A phenylalanine sits at the start of a strand in the Ig-like domain of human SPEG neighbor protein, and the nanobody followed here gathers several hydrophobic side chains around its ring.

The target sequence is: PRVLEPLKDVVLIEGSAAKLTCRISAFPDPFIRWSKDGKELRDGPKYRYVFEDPDVVALVVRDGELADLGQYSINVTNPFGQCSDSARIL

The starting nanobody is: EVQLVESGGGLVQAGGFLRLSCELRGSTISSYAMAWFRQAPGKEREFVAGMTSSGYTFEFVKGRFTISRDNAKSTVYLQMSSLKPEDTAIYFCARIGGRSRFLSESQFKYWGRGTQVTVSS

Computed backbone of the complex, before any changes:
Amino acid sequence: PRVLEPLKDVVLIEGSAAKLTCRISAFPDPFIRWSKDGKELRDGPKYRYVFEDPDVVALVVRDGELADLGQYSINVTNPFGQCSDSARIL
Amino acid sequence: EVQLVESGGGLVQAGGFLRLSCELRGSTISSYAMAWFRQAPGKEREFVAGMTSSGYTFEFVKGRFTISRDNAKSTVYLQMSSLKPEDTAIYFCARIGGRSRFLSESQFKYWGRGTQVTVSS
């Protein structure tokens, strides 16, 4: 797998959502995991895993607060390897 | 209805091995991604190994755990070797709910109840 367009830092607006976006090229079916400061984030009401055609992968962090600031990472794994990228929410 | 039944867990000495089984009932495993996850006490559930809908496998515990399937028996296996105390966890089998180009834990809709693996030092 490889990152075609890397993550970029985003600015947090308190009470609003922040969205980290990248484009990923991987075959076959990559497994996507997002983490913050080394802790895996679970897809749910606070952190939403977003997949957009054809190869965009994003994380939405909802209801922004000061605790959401920090370094976020994506790990992309498939049978042939893995890749990762990181960006900060400021 | 789709039902996953895990078996094969238990107590094992460090350096040992186990084979976990997961039988799917009420549907087929063919053409669906299958995965094993684990959750240790006080930790979040983590992905251990997976098999894509096309049959490619990947393992996050490289060199020690191997996923395989037997489509005729609708069964997925996790062969665990060189077990360490940090492998102690409840192991869950899961099947993806639909077809997706990207896999994530939330896309696995059908889950077994889990089987306990305890590795003693």

All structures and effects described here come from computation, and none has been measured. Residues are numbered sequentially along each chain, not by an antibody scheme.

That ring is the target's Phe31, and its partners are the binder's Phe47, Phe58, Phe60 and Leu103. The binder's CDR2 lies against target loops carrying Pro28, Asp29 and Pro79, while CDR3 reaches across Pro30, Ile32 and Phe51 to Arg42 and Asp43. Each step is made on the working design, the best so far, and compared with it.

Would F102L/S106Y hurt the binder's grip on the target? Yes, it is predicted to weaken binding. In CDR3, Phe102 rests on a largely hydrophobic target patch including Pro30, Ile32, Phe51 and Val57, and Ser106 hydrogen-bonds to the target's Asp43. The variant cannot be placed reliably on the target, and this step cannot say which swap is responsible. Neither is kept.

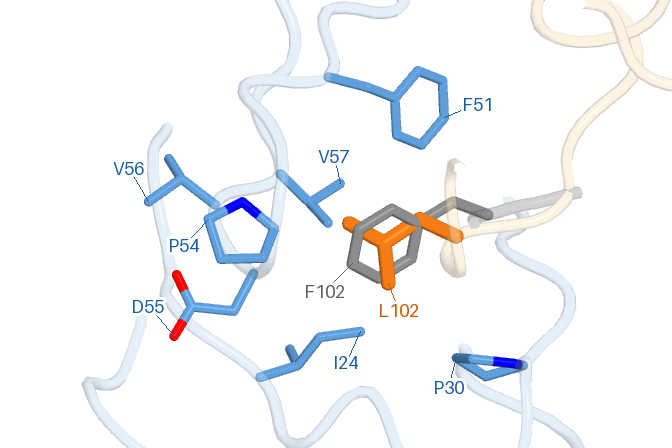
F102L near the target's Pro30, Phe51 and Val57, with the old side chain gray, the new one orange and target residues blue. These views use one predicted model apiece and draw its polar contacts as dashes; the description keeps to bonds found in a majority of the models.

Does T57N/F102N weaken or strengthen binding? It weakens it, in the prediction, and the pair is dropped. Thr57 in CDR2 only grazes the target's Pro79, whereas Phe102 packs broadly. A small polar amide plausibly suits that hydrophobic patch poorly, but with paired swaps and no trustworthy bound structure, this remains an inference.

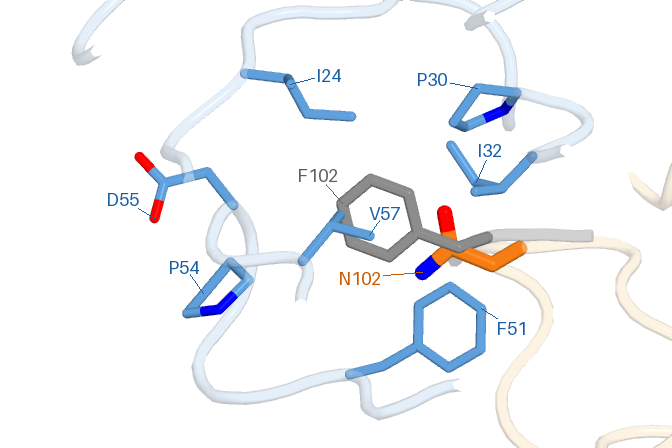
F102N among the target's Pro30, Ile32, Phe51 and Val57.

With S100T, is binding tightened or loosened? Seemingly neither, as modelled. Ser100 in CDR3 just brushes the target's Asp29, and threonine does the same, so its added methyl group appears to find little to do. The working design keeps serine.

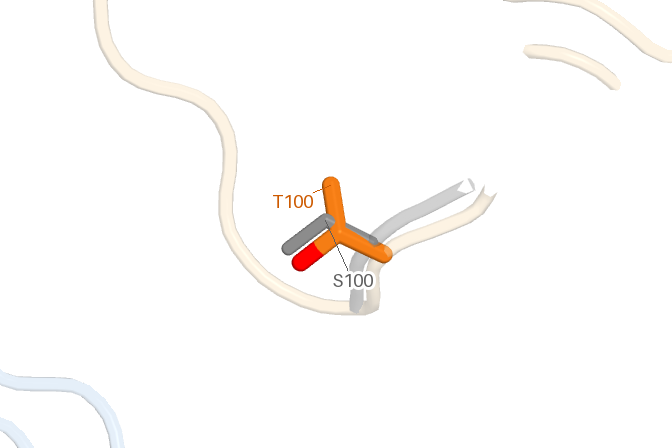
S100T in the binder, with no target residue close enough to be drawn.

Would F108V hurt the binder's hold? Yes, computed binding is weaker, so Phe108 stays. This CDR3 residue hardly reaches the target's Phe31, yet with valine the binder has no dependable placement. So light a contact does not explain the loss, though the ring may help support the loop's shape.

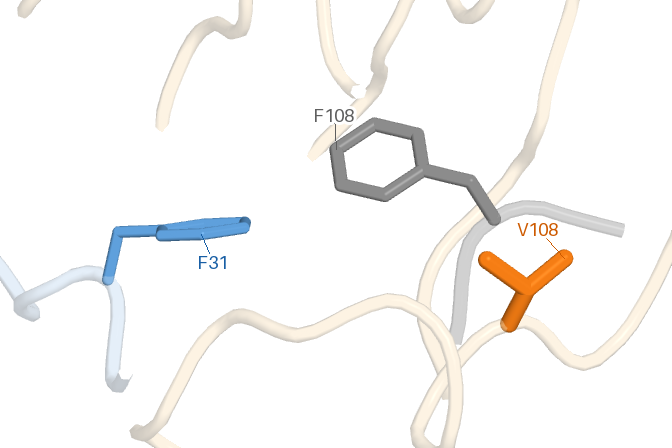
F108V beside the target's Phe31.

Does L103F weaken or strengthen binding? Neither; it is predicted to hold about steady. Leu103 in CDR3 lies against the target's Asp29 and Phe31, while its backbone hydrogen-bonds to the backbones of Pro30 and Ile32. Phenylalanine preserves all this and adds packing on Pro30, and the binder's Phe102 now reaches the target's Ile24. A larger hydrophobic side chain seems to fit without bringing a benefit, and leucine remains.

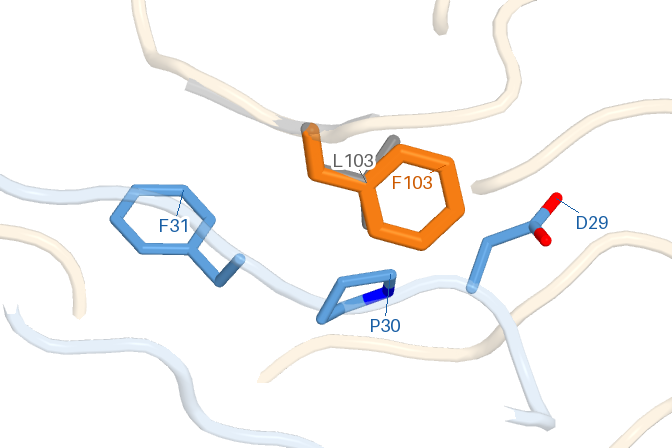
L103F against the target's Asp29, Pro30 and Phe31.

With S104R, is the grip tightened or loosened? Loosened, by the look of the prediction, and the swap is set aside. The small Ser104 of CDR3 sits against the target's Tyr49 and Phe51. A long, charged arginine may be hard to fit beside those rings, although the variant yields no reliable complex to inspect.

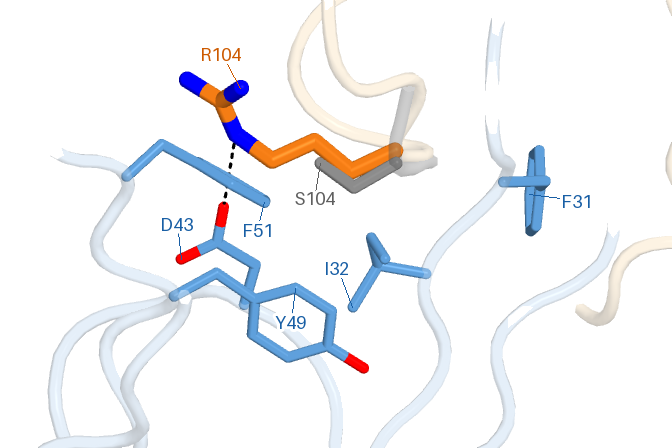
S104R near the target's Asp43, Tyr49 and Phe51.

Would E105M hurt binding? Yes, it is expected to weaken it. Glu105 in CDR3 forms a salt bridge with the target's Arg42, while also lying near the like-charged Glu40. Neutral methionine can offer neither attraction nor repulsion, and the binder's position becomes uncertain. The salt bridge seems worth more than the nearby negative charge costs, so glutamate stays.

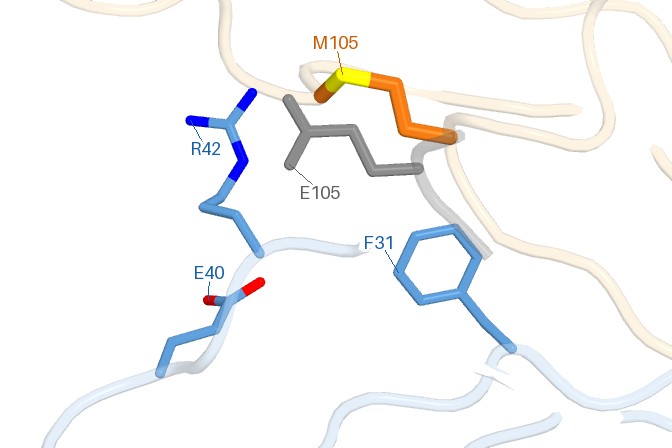
E105M with the target's Phe31, Glu40 and Arg42.

Does Q107T weaken or strengthen binding? It strengthens predicted binding, and Thr107 enters the working design. Both glutamine and threonine at this CDR3 position lean on the target's Phe51. The new contacts appear elsewhere: the binder's Thr52 meets the target's Pro28, and its Leu103 meets Pro30. The shorter, branched side chain may let the binder settle more snugly.

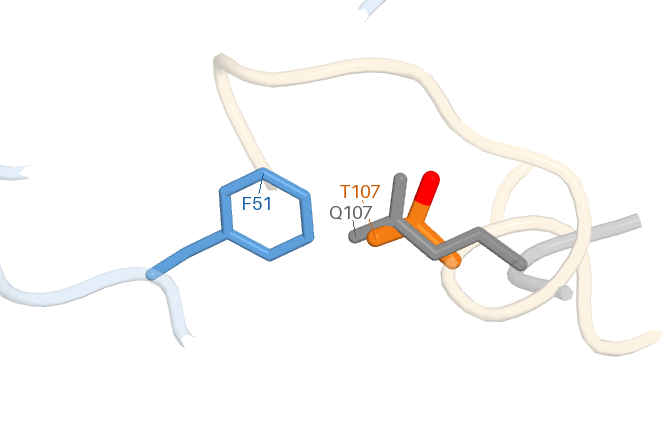
Q107T beside the target's Phe51.

With F102L alone, now alongside Thr107, is binding tightened or loosened? Greatly loosened, according to the prediction. The binder gives up the ring that spans the target's Pro30, Ile32, Phe51, Asp55 and Val57, and no convincing bound arrangement emerges. In this setting leucine apparently cannot stand in for it, so Phe102 is retained.

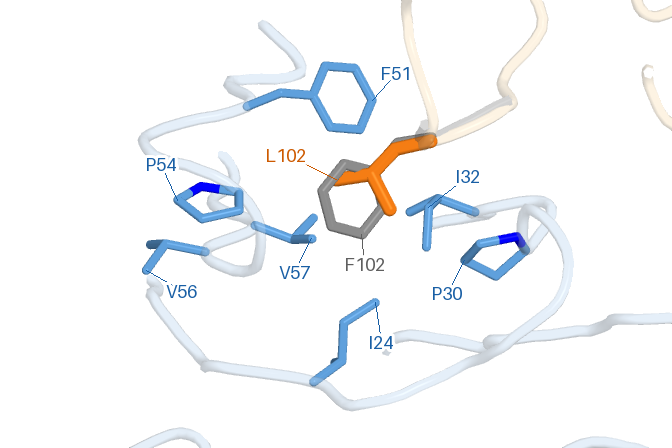
F102L among the target's Pro30, Ile32, Phe51 and Val57.

Would S54E/S106Y hurt the binder's grip? No, it is predicted to improve it, and both swaps are carried forward. In CDR2, Ser54 only skims the target's Phe27 and Pro28, whereas glutamate packs against Phe27, though near the negative Asp29. In CDR3, Ser106 contacts just the target's Asp43, while tyrosine spreads over Arg42, Asp43 and Tyr49 and hydrogen-bonds to the Asp43 backbone.

Elsewhere, the binder's Phe102 gains the target's Ile24, its Ser104 loses Tyr49, and its Arg45 is no longer close to the like-charged Arg42. The larger side chains plausibly cover surface that serine cannot reach, but the gain cannot be assigned to either alone.

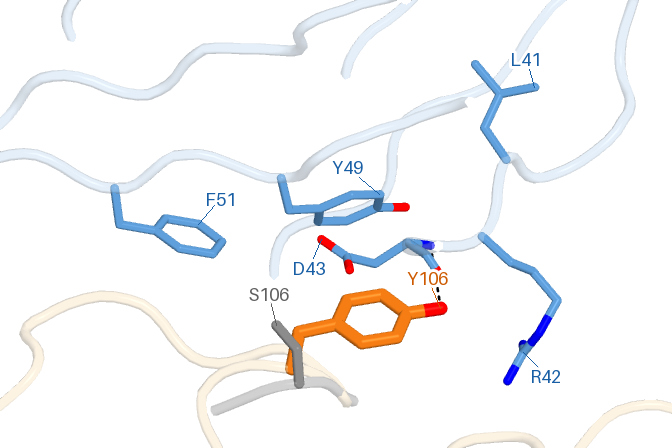
S106Y with the target's Arg42, Asp43 and Tyr49.

Does S104D/E105S weaken or strengthen binding? It weakens modelled binding sharply, and both swaps are discarded. The binder's Ser104, which touches the target's Phe51, becomes charged, and its Glu105 loses the carboxylate that pairs with the target's Arg42. No credible complex results. Either swap could be at fault, but an acid one position earlier does not appear to replace the original.

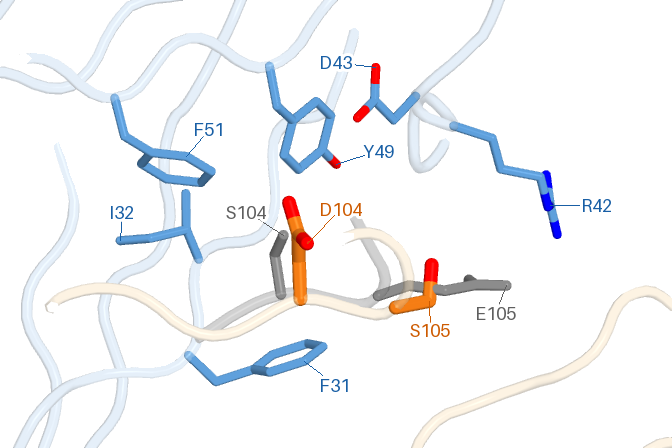
S104D/E105S near the target's Arg42, Asp43, Tyr49 and Phe51.

With F102L on a design carrying Glu54, Tyr106 and Thr107, is binding tightened or loosened? Greatly tightened, in the prediction, and Leu102 joins the working design. Leucine keeps the ring's contacts with the target's Pro30, Phe51, Asp55 and Val57, gives up Ile24 and Ile32, and adds Pro54. Over in CDR2, Thr52 now packs against the target's Asp29, and Ser53 hydrogen-bonds to it through both backbone and side chain.

The same swap fares poorly with only Tyr106 or only Thr107, so its value depends on the rest of the binder. Perhaps the accumulated swaps hold the binder well enough for a smaller side chain to let CDR2 draw closer, though the contacts do not establish that.

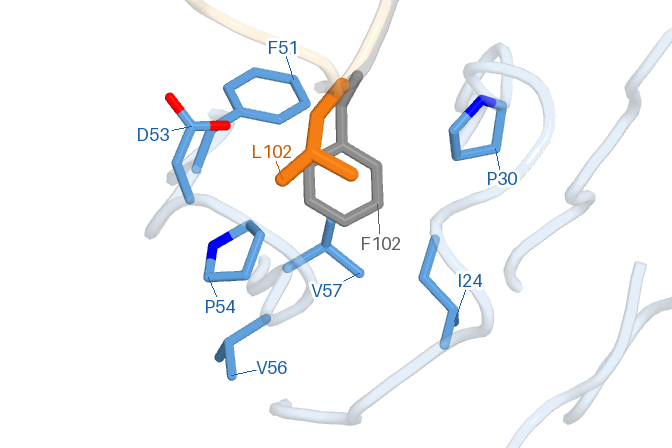
F102L among the target's Pro30, Phe51, Pro54 and Val57.

Would R101Y hurt the binder's hold? Yes, predicted binding falls, and Arg101 stays. This CDR3 arginine makes only glancing contact with the target's Asp29, Pro30 and Asp53, and tyrosine is similarly peripheral near Ala26, Asp29, Pro30 and Pro54. The binder's Leu102 gains the target's Ile24, but its framework Phe60 comes off Phe31, which may be the costlier change.

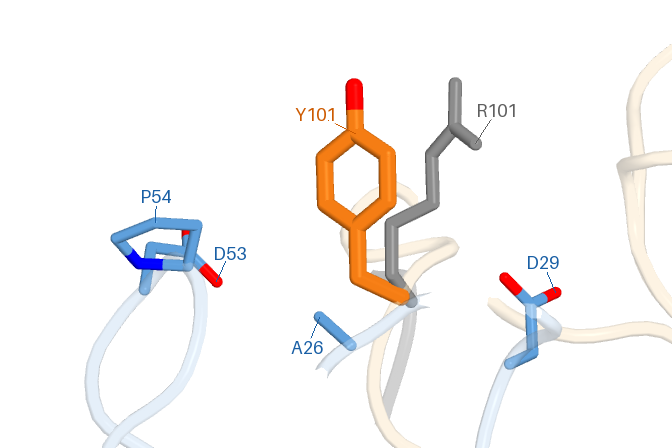
R101Y near the target's Ala26, Asp29, Asp53 and Pro54.

Does S100T weaken or strengthen binding in the present working design? Neither; computed binding is about level. The binder's Ser100 now lightly touches the target's Asp53, and threonine makes a hydrogen bond to it. A bond at the rim may do little more than replace one with water. Serine is kept.

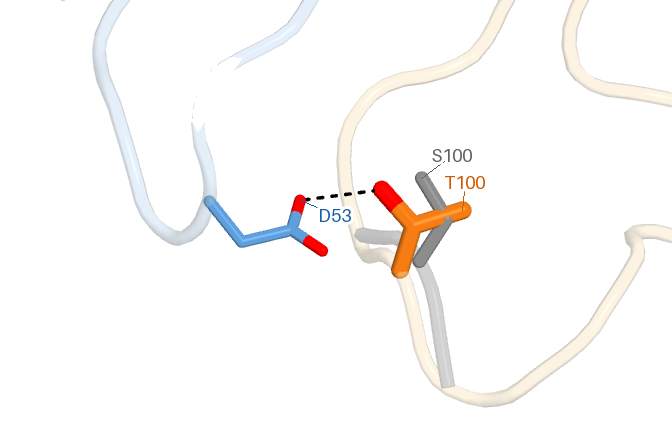
S100T beside the target's Asp53.

With L103D, is the grip tightened or loosened? Much loosened, as modelled, so Leu103 remains. The binder's leucine covers the target's Asp29, Pro30 and Phe31, and with aspartate no secure placement is found. Since phenylalanine is tolerated here in an earlier step, the likely trouble is lost hydrophobic packing together with a negative charge beside Asp29.

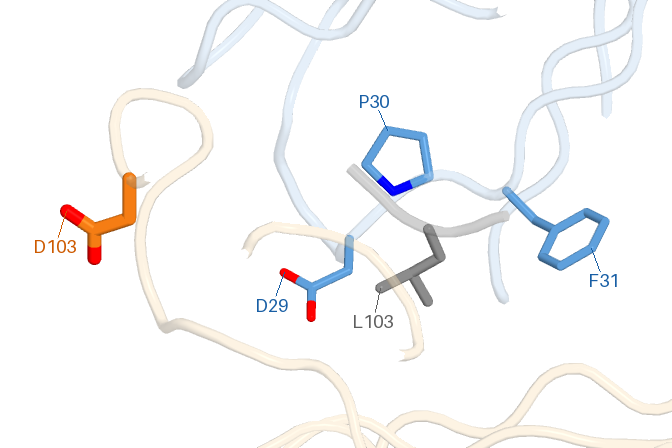
L103D, laid onto the earlier design's pose, with the target's Asp29, Pro30 and Phe31.

Would S53T hurt binding? Yes, it is predicted to weaken it, and Ser53 stays. Threonine preserves this CDR2 residue's hydrogen bonds to the target's Asp29, but other contacts slip. The binder's Glu54 loses its packing on the target's Pro28 and its bond to the Asp29 backbone, and the binder's Leu102 leaves Pro54. The extra methyl group may nudge a closely fitted loop out of place.

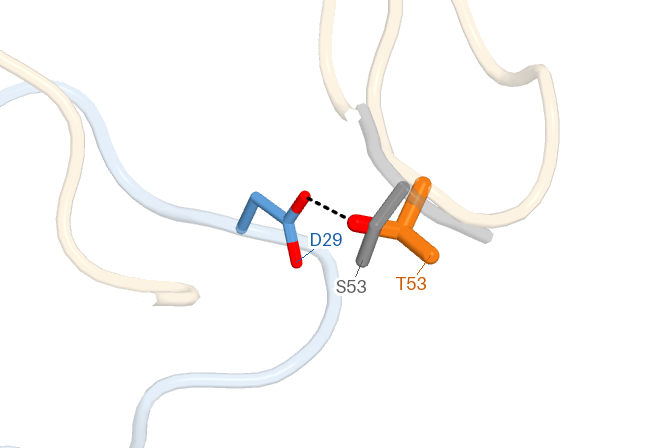
S53T beside the target's Asp29.

The best design overall carries S54E/F102L/S106Y/Q107T. It is predicted to bind far better than the starting nanobody, and its interface is modelled with confidence.

Its sequence is: EVQLVESGGGLVQAGGFLRLSCELRGSTISSYAMAWFRQAPGKEREFVAGMTSEGYTFEFVKGRFTISRDNAKSTVYLQMSSLKPEDTAIYFCARIGGRSRLLSEYTFKYWGRGTQVTVSS

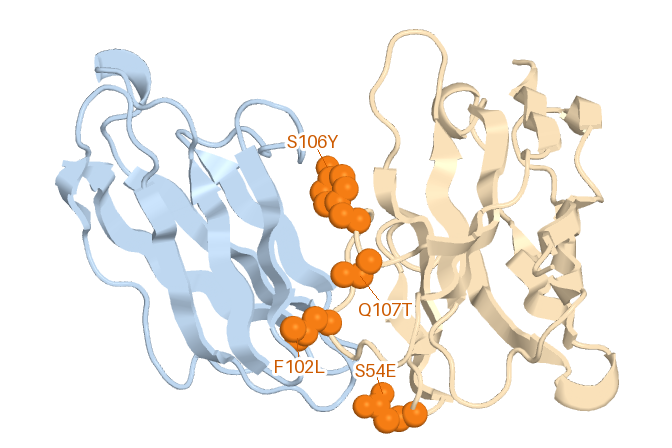
The whole final complex, with the target pale blue, the binder pale orange and the side chains that differ from the start as orange spheres.

For this target, the predictions favor a hydrophobic centre with polar contacts on either side. The target's Phe31 is surrounded by the binder's Phe37, Phe47, Phe58 and Phe60, none of them varied here, and by position 103, which takes leucine or phenylalanine and pairs its backbone with the target's. Around the target's Phe51, the favored binder residues are a small serine at 104, threonine at 107 and a hydrophobic side chain at 102, where leucine beats phenylalanine only in the design that already has Glu54, Tyr106 and Thr107.

On one side, the predictions favor the binder's Glu105 opposite the target's Arg42, and on the other, its Ser53 opposite Asp29. The binder's Tyr106 and Glu54, favored as a pair, extend these two flanks. The swaps to avoid are those that put an acid at 103, a bulky charged residue at 104 or a neutral one at 105, along with threonine at 53, tyrosine at 101 and valine at 108. The last two show that a position can matter to predicted binding even when it hardly meets the target.